Client: A glutamate sits in an acidic loop between a helix and a strand of my target, ribonuclease Z from a Flavobacteriales bacterium. I have an antibody Fv designed against that site.

The target sequence is: MKIEHSENFVIVKKDTNQLENFIISLETKINNQLRDKNMIIDLLDFSELTSDLLKLFLKLIVICQKSNNSFVIVNNHINLNEVSDEMMVVPTIQEAKDIVEMEIIERELGM

The starting design is: VH: QVQLLESGAVLARPGTSVKISCKASGFTFSRSTFHWVKQRPGQGLEWIGGNNLFSGITMYDPKFQGRVTITADTSTSTVFMELSSLRSEDTAVYYCARNGNLRLAYWGQGTLVTVSS VL: DIQMTQSPSSLSASVGDRVTITCKASQDIYELLSWYQQKPEKAPKSLIYYADNLADGVPSRFSGSGSGTDYTLTISSLQPEDFATYYCLQEVERPKTFGGGTKVEIK

Folding the sequences together gives this model.
Amino acid sequence: MKIEHSENFVIVKKDTNQLENFIISLETKINNQLRDKNMIIDLLDFSELTSDLLKLFLKLIVICQKSNNSFVIVNNHINLNEVSDEMMVVPTIQEAKDIVEMEIIERELGM
Amino acid sequence: QVQLLESGAVLARPGTSVKISCKASGFTFSRSTFHWVKQRPGQGLEWIGGNNLFSGITMYDPKFQGRVTITADTSTSTVFMELSSLRSEDTAVYYCARNGNLRLAYWGQGTLVTVSS
Amino acid sequence: DIQMTQSPSSLSASVGDRVTITCKASQDIYELLSWYQQKPEKAPKSLIYYADNLADGVPSRFSGSGSGTDYTLTISSLQPEDFATYYCLQEVERPKTFGGGTKVEIK
């Protein structure tokens, strides 16, 4: 996986690893080196992503939500009507950045 | 502070329709997800459906699909639920609720709908 | 649909008792489970979210636990204001489904 750090978030790009191995590695990092970080997960290169496969991220979403951190998935192939209401899925990295910045502001205002 | 204020109680005849409103304040309306929950007298809670205003997706329990329409008006920060072809088993309290950090964290006071012959 | 089996449907208890209420899901719900308290003629009130997180203003005598399919709400020392009906809710999949409720009554 490739990790890009910014002031308010990290962007984690899925590499050529199988999705399940990516999830395991990501969970380890979220509990350690990326603890308390707002997360953007770049899945733009994962064209075979399905709503069922997205459920593998639910545990990670819960971990981040419990620490009041954003978790945004980037993919432009998925049918949003089939995605769990707990998931924030947007088609571009820029939209993901905008969502994270807005959620930071909302948390600061007590929303 | 977050507040959800529902419209007043309704007495309706079978076969007619009712539209309940839920006015929201104290937060960013256009990024919210709202839900409707039914409770018949002396019974438990039942999810009817919802509207994710950020994604624009409207969701329904299949048991209610075809008779329930959920809509929103961003200009008035109001969510609506319309129930058509009313029957006696539609007599219930209808709650609106909003997601927060706490999931269905904010609830309206409930709207009693009474369907009488 | 995910079925939520809540147990018991009712219980009688005295002030000071330890109360345990369970919800079992028909499949993994990934800790996307909330608990609500409802008093007669009032709207439900959020107690617990994400299985074990206390909502703001909820007394510390309330706690949640569980993972996978099995979840528990515990009241460590029952108080007079805790006599109510309690519901769990899963939010993993549509339709979102409540447990059948547990009525906690005065012995």
């Amino acid at each position: 996986m490739k990790i890009e750090h910014s002031e308010n978030f990290v962007i984690v790009k899925k590499d050529t690893n199988q999705l399940e191995n990516f999830i395991i590695s990501l969970e380890t990092k979220i509990n350690n080196q990326l603890r308390d970080k707002n997360m953007i997960i770049d899945l733009l290169d994962f064209s075979e992503l399905t709503s069922d496969l997205l459920k593998l991220f639910l545990k990670l979403i819960v971990i981040c939500q419990k620490s009041n951190n954003s978790f945004v998935i980037v993919n432009n192939h998925i049918n949003l009507n089939e995605v769990s209401d707990e998931m924030m899925v947007v088609p571009t990295i820029q939209e993901a950045k905008d969502i994270v910045e807005m959620e930071i502001i909302e948390r600061e205002l007590g929303m | 502070q977050v507040q959800l204020l529902e419209s007043g109680a309704v007495l309706a005849r079978p076969g007619t329709s009712v539209k309940i409103s839920c006015k929201a304040s104290g937060f960013t309306f256009s990024r919210s997800t709202f839900h409707w929950v039914k409770q018949r007298p002396g019974q438990g809670l039942e999810w009817i459906g919802g509207n994710n205003l950020f994604s624009g997706i409207t969701m329904y329990d299949p048991k209610f699909q075809g008779r329930v329409t959920i809509t929103a008006d961003t200009s008035t920060s109001t969510v609506f639920m319309e129930l058509s072809s009313l029957r006696s088993e539609d007599t219930a309290v209808y709650y609106c609720a909003r997601n927060g950090n706490l999931r269905l964290a904010y609830w309206g006071q409930g709207t009693l709908v009474t369907v009488s012959s | 649909d995910i079925q939520m089996t809540q147990s018991p449907s009712s219980l009688s208890a005295s002030v000071g008792d330890r109360v345990t209420i369970t919800c079992k899901a028909s499949q993994d719900i990934y800790e996307l489970l909330s608990w609500y308290q409802q008093k007669p003629e009032k709207a439900p009130k959020s107690l617990i979210y994400y299985a074990d997180n206390l909502a703001d203003g909820v007394p510390s005598r309330f706690s949640g636990s569980g993972s996978g399919t099995d979840y528990t709400l515990t009241i460590s020392s029952l108080q007079p204001e805790d006599f109510a009906t309690y519901y769990c809710l899963q939010e993993v999949e549509r339709p979102k489904t409540f447990g059948g409720g547990t009525k906690v009554e005065i012995k």

Consultant: That glutamate is E86, next to D85. One side of the site is a helix bearing K55, L58, V62 and K66; elsewhere lie the hydrophobic L80, M88 and I99. Every structure and binding effect here comes from computation, not measurement. Numbering runs sequentially along each chain. Antibody residues carry VH or VL, and the rest are the target's.

Client: For the first step, is VH N101→G with VL V92→L an upgrade or a downgrade?

Consultant: Neither; the prediction is a sideways move. VL L92 packs against K55 but gives up the valine's backbone hydrogen bond to S84. VH 101 only grazes the target as either residue. Salt bridges to E86 and K66 also go, and the starting design remains the current lead.

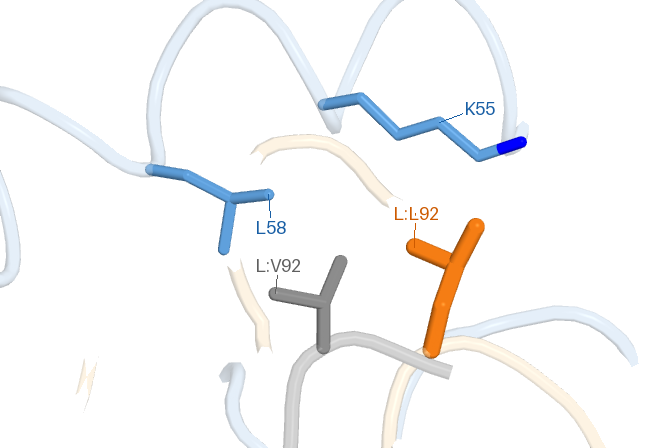
VL V92→L near K55 and L58, with the old side chain gray, the new one orange and target residues blue. Here and below, any dashes link polar atoms that lie close in one sampled model; the text counts only contacts that most of the models share.

Client: Is VL Y50→L an upgrade over the current lead?

Consultant: No, it's a predicted downgrade. The tyrosine in CDR-L2 lies against V62, Q65 and K66, with a backbone hydrogen bond to K66. Leucine reaches the same residues but loses that bond. A broad ring probably covers this helix better than a branched chain.

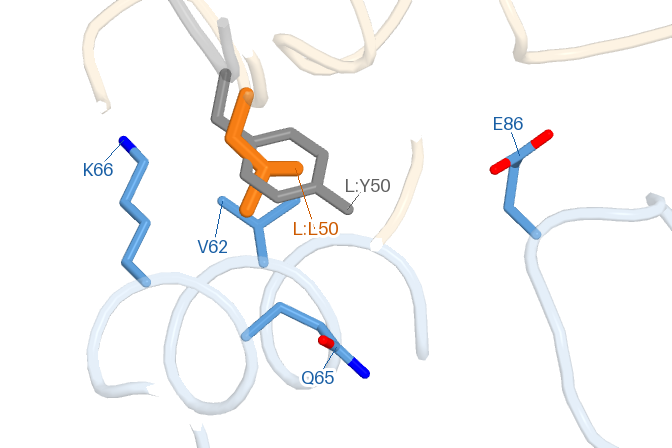
VL Y50→L beside V62, Q65 and K66.

Client: VL K96→Y: good idea or bad idea?

Consultant: Neither, really. Predicted binding holds steady. A salt bridge to D85 becomes a hydrogen bond, so a neutral donor seems an adequate partner for that carboxylate.

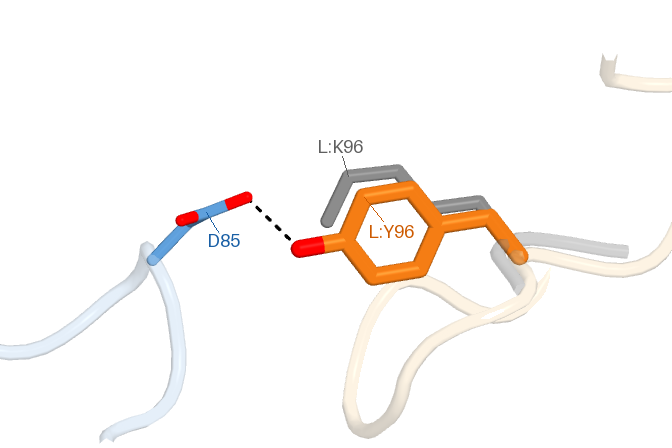
VL K96→Y beside D85.

Client: Is VH F54→W with VH R103→V likely to be harmful?

Consultant: No, likely neutral. Tryptophan keeps the packing on M88 and I99 and adds V90, while valine gives up the arginine's salt bridge to E86. The pose shifts too, so gains and losses may be cancelling.

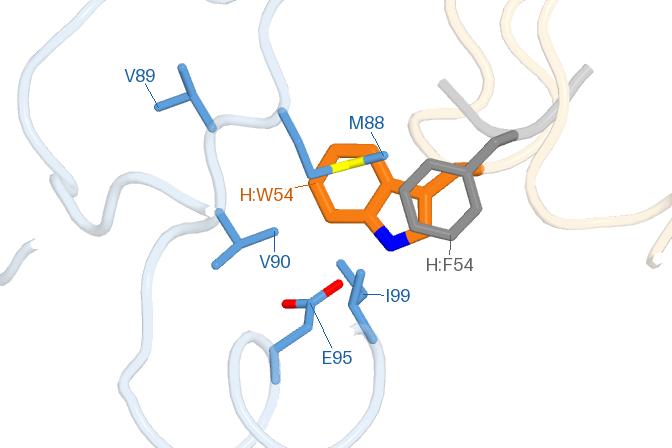
VH F54→W among M88, V90 and I99.

Client: Does VH F54→M with VL R94→N impair binding?

Consultant: No, modelled binding is left intact. Methionine, also hydrophobic, still rests on M88 and I99. Asparagine loses the arginine's salt bridge to D85 and its hydrogen bond to the N81 backbone. New packing by VH T33 and VH L102 may compensate.

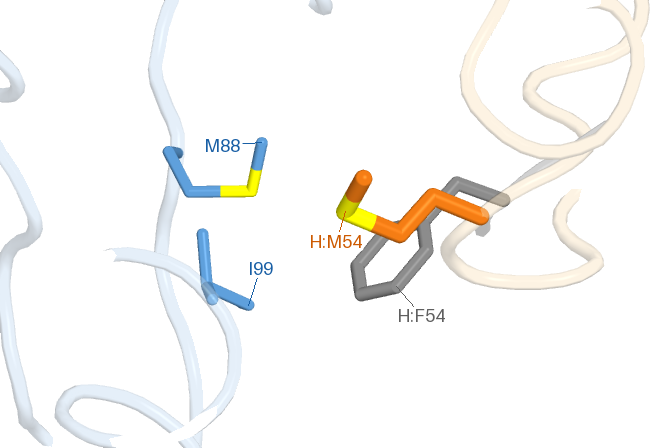
VH F54→M against M88 and I99.

Client: Is VH N101→F an upgrade or a downgrade?

Consultant: A sideways move, as computed. This CDR-H3 position goes from brushing N68 to packing on I61, V62 and Q65. The ring suits that partly nonpolar surface, but salt bridges to E86 and K66 disappear elsewhere, perhaps offsetting the gain.

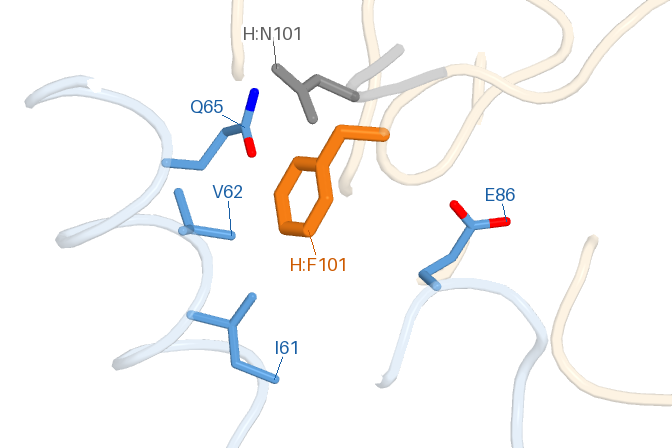
VH N101→F near I61, V62 and Q65, with the old binder laid onto the new pose.

Client: Does VL Y30→F improve on the current lead?

Consultant: No, the predictions put them level. Both rings pack on L58, which suggests the hydroxyl contributes little.

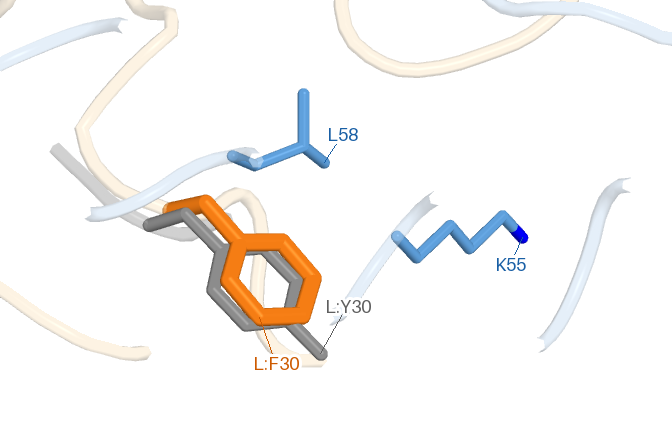
VL Y30→F near K55 and L58.

Client: VH I57→T with VL E93→D: good idea or bad?

Consultant: Neither; expected binding hardly moves. The smaller threonine keeps N81 but loses L80. Aspartate, though shorter than glutamate, still forms the salt bridge to K55.

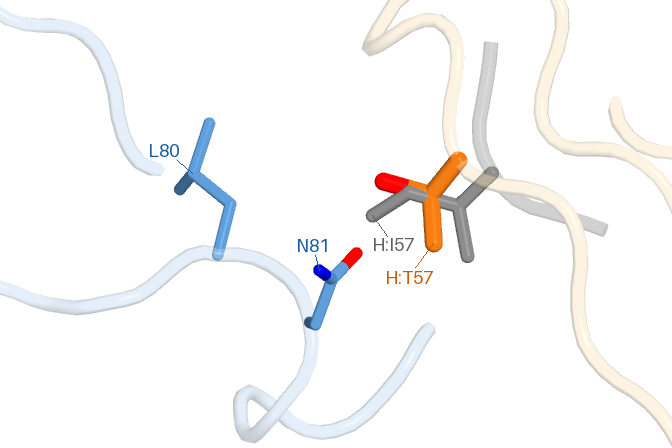
VH I57→T beside L80 and N81.

Client: Is VL Y50→K likely to be harmful?

Consultant: Yes, likely very harmful. The complex no longer settles into a reliable pose, so there are no new contacts to interpret. My inference is that losing the ring costs packing, and placing a positive charge near K66 makes matters much worse.

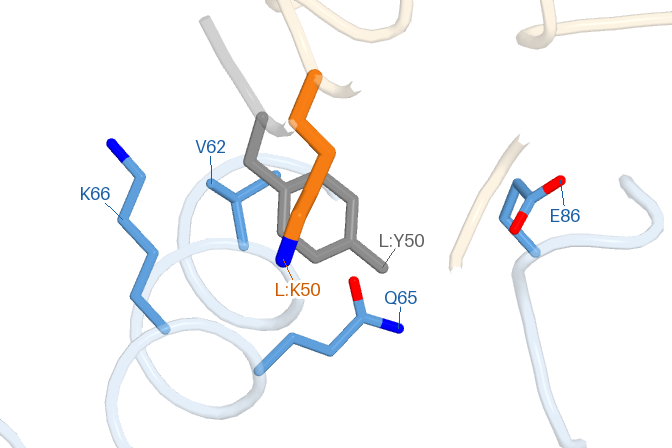
VL Y50→K with V62, Q65 and K66.

Client: Does VL K96→V impair binding?

Consultant: No, it's predicted to stay intact. Valine drops the salt bridge to D85 and makes no lasting contact of its own. Together with the tyrosine result, that suggests this lysine is dispensable.

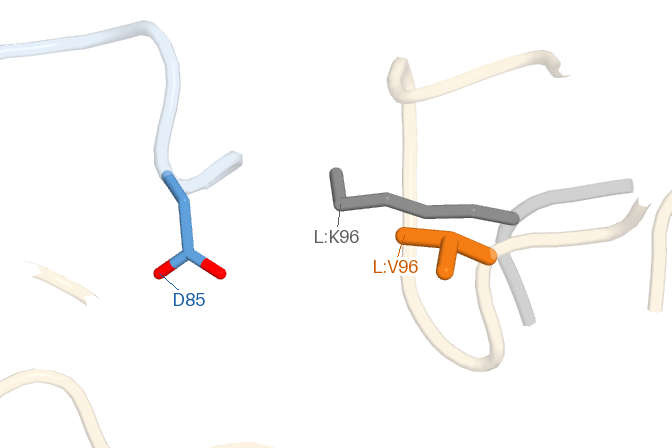
VL K96→V near D85.

Client: Upgrade or downgrade for VH I57→Q with VL Y50→N?

Consultant: A predicted downgrade. Glutamine hydrogen-bonds to N81 and the L80 backbone. Asparagine keeps V62 and hydrogen-bonds to Q65, but loses K66, and the pose shifts. Given the other VL Y50 replacements, I suspect the missing ring, though this pair can't separate the causes.

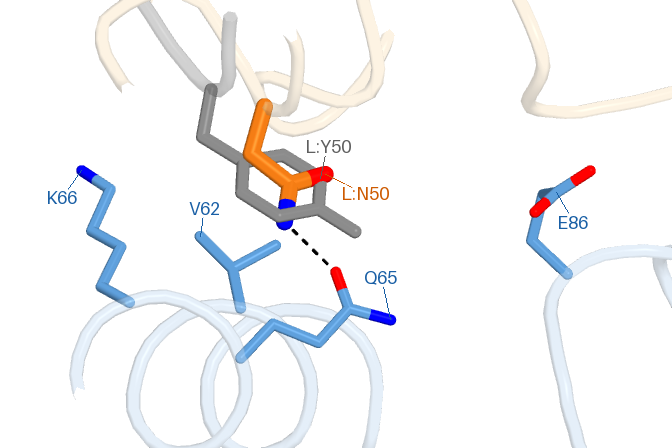
VL Y50→N beside V62, Q65 and K66.

Client: Is VH N101→D with VL L32→V an upgrade over the current lead?

Consultant: No, it models as a sideways move. Aspartate stays at the fringe, just skimming Q65 and R107. The shorter valine keeps E86 but loses L58 and V62. The contacts don't explain why that costs so little.

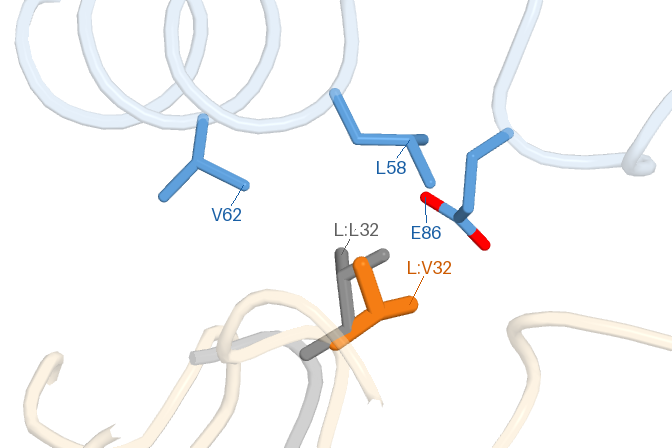
VL L32→V with L58, V62 and E86.

Client: Is VH F54→Y a good idea or a bad one?

Consultant: Neither, since computed binding holds steady. Tyrosine keeps I99 and loses M88. This CDR-H2 position appears to accept several large, mostly nonpolar side chains.

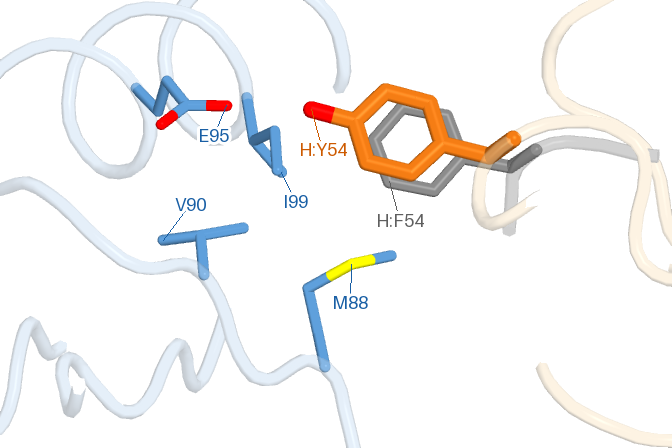
VH F54→Y near M88, V90 and I99.

Client: Is VH F27→L with VL E91→S likely to do harm?

Consultant: No, it's likely beneficial, and the pair becomes the current lead. VL E91 holds a negative charge close to E86, and the small, neutral serine removes it while hardly touching the loop. VH 27 stays marginal, near M111. Relief of repulsion is a plausible reason, although neither mutation appears alone. The predicted gain comes despite lost salt bridges from VH R103 to E86 and VL E31 to K66.

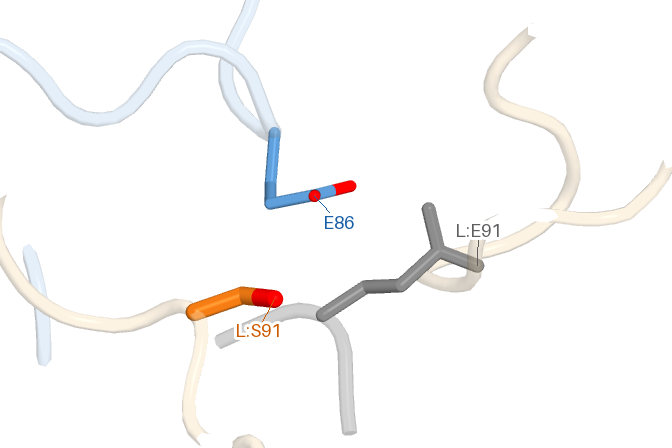
VL E91→S beside E86.

Client: On that new lead, does VH T33→Y with VH N101→Y impair binding?

Consultant: Yes, predicted binding is impaired, so neither carries forward. VH Y33 adds a hydrogen bond to the threonine's packing on D85. VH Y101 goes from grazing Q65 to packing on it, and hydrogen-bonds to E103. VH M59 loses D85, but the contacts offer no clear explanation. Burying extra polar groups may cost more than their bonds repay.

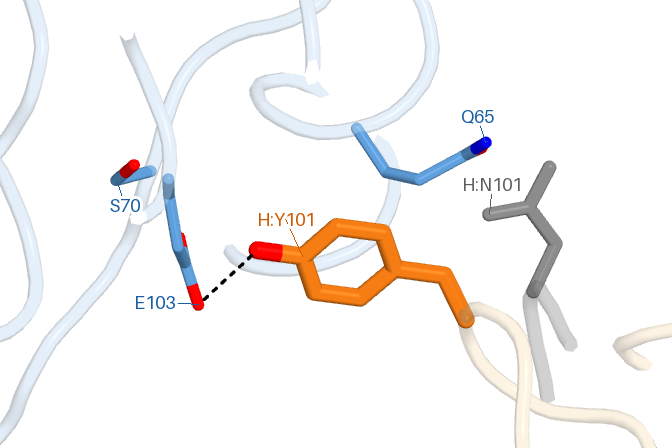
VH N101→Y near Q65 and E103.

Client: Is VH L102→F an upgrade or a downgrade?

Consultant: A predicted upgrade, and it joins the current lead. Leucine at this CDR-H3 position touches V62 and E86. Phenylalanine keeps both, extends to L58, I61 and Q65, and gains a backbone hydrogen bond to E86. The larger ring seems to fill the space between the helix and the acidic loop. With only one mutation, the credit is clear.

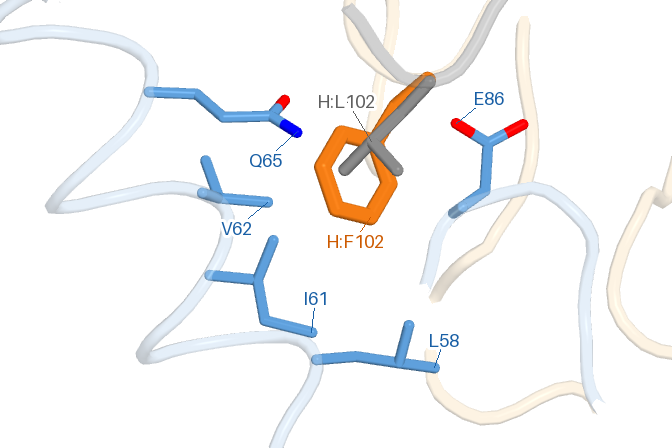
VH L102→F among L58, I61, V62, Q65 and E86.

Client: Is VH T28→I with VH S55→F an upgrade over the current lead?

Consultant: Yes, it's predicted to be, and both are kept. Isoleucine in CDR-H1 retains the threonine's packing on E106 and adds M111. In CDR-H2, serine has no stable contact, whereas phenylalanine settles against L80 and M88. Both trade a small polar side chain for nonpolar surface facing a hydrophobic partner, so either or both could be responsible.

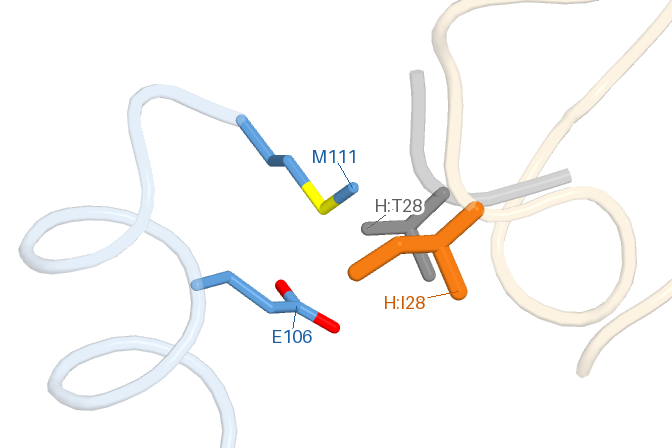
VH T28→I against E106 and M111.

Client: Which design comes out best overall?

Consultant: That last one. It carries VH F27→L, VH T28→I, VH S55→F, VH L102→F and VL E91→S. It is predicted to bind far better than the start, with a confidently modelled interface.

Its sequence is: VH: QVQLLESGAVLARPGTSVKISCKASGLIFSRSTFHWVKQRPGQGLEWIGGNNLFFGITMYDPKFQGRVTITADTSTSTVFMELSSLRSEDTAVYYCARNGNFRLAYWGQGTLVTVSS VL: DIQMTQSPSSLSASVGDRVTITCKASQDIYELLSWYQQKPEKAPKSLIYYADNLADGVPSRFSGSGSGTDYTLTISSLQPEDFATYYCLQSVERPKTFGGGTKVEIK

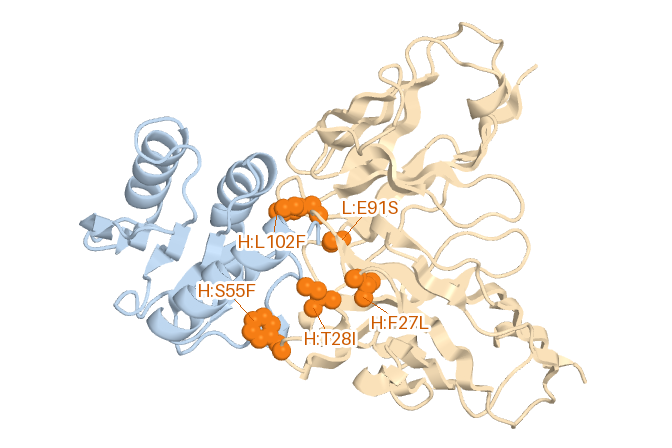
The final complex, with the target pale blue, the binder pale orange and side chains that differ from the start as orange spheres.

Client: So what does this target want from a binder?

Consultant: The predictions favor aromatic rings against the helix running through L58, V62 and Q65. That means phenylalanine at VH 102 and tyrosine at VL 50, which in the final model lies on L58, K59 and V62. They also favor hydrophobic cover for L80, M88 and I99 from VH 54 and VH 55, and for M111 from VH 28, though the evidence for VH 28 and VH 55 is shared.

The acidic loop gets polar partners: VH H35, VL R94 and VL K96 meet D85, and VH N99 meets E86. VH R31 pairs with E103 and E106, and VL E93 with K55. Several salt bridges can be lost at no net predicted cost, so a small neutral residue at VL 91 may matter more than another charge pair.

The predictions argue against replacing VL Y50, above all with lysine, and against tyrosines at VH 33 and VH 101 together. An acid next to E86 is probably best avoided too.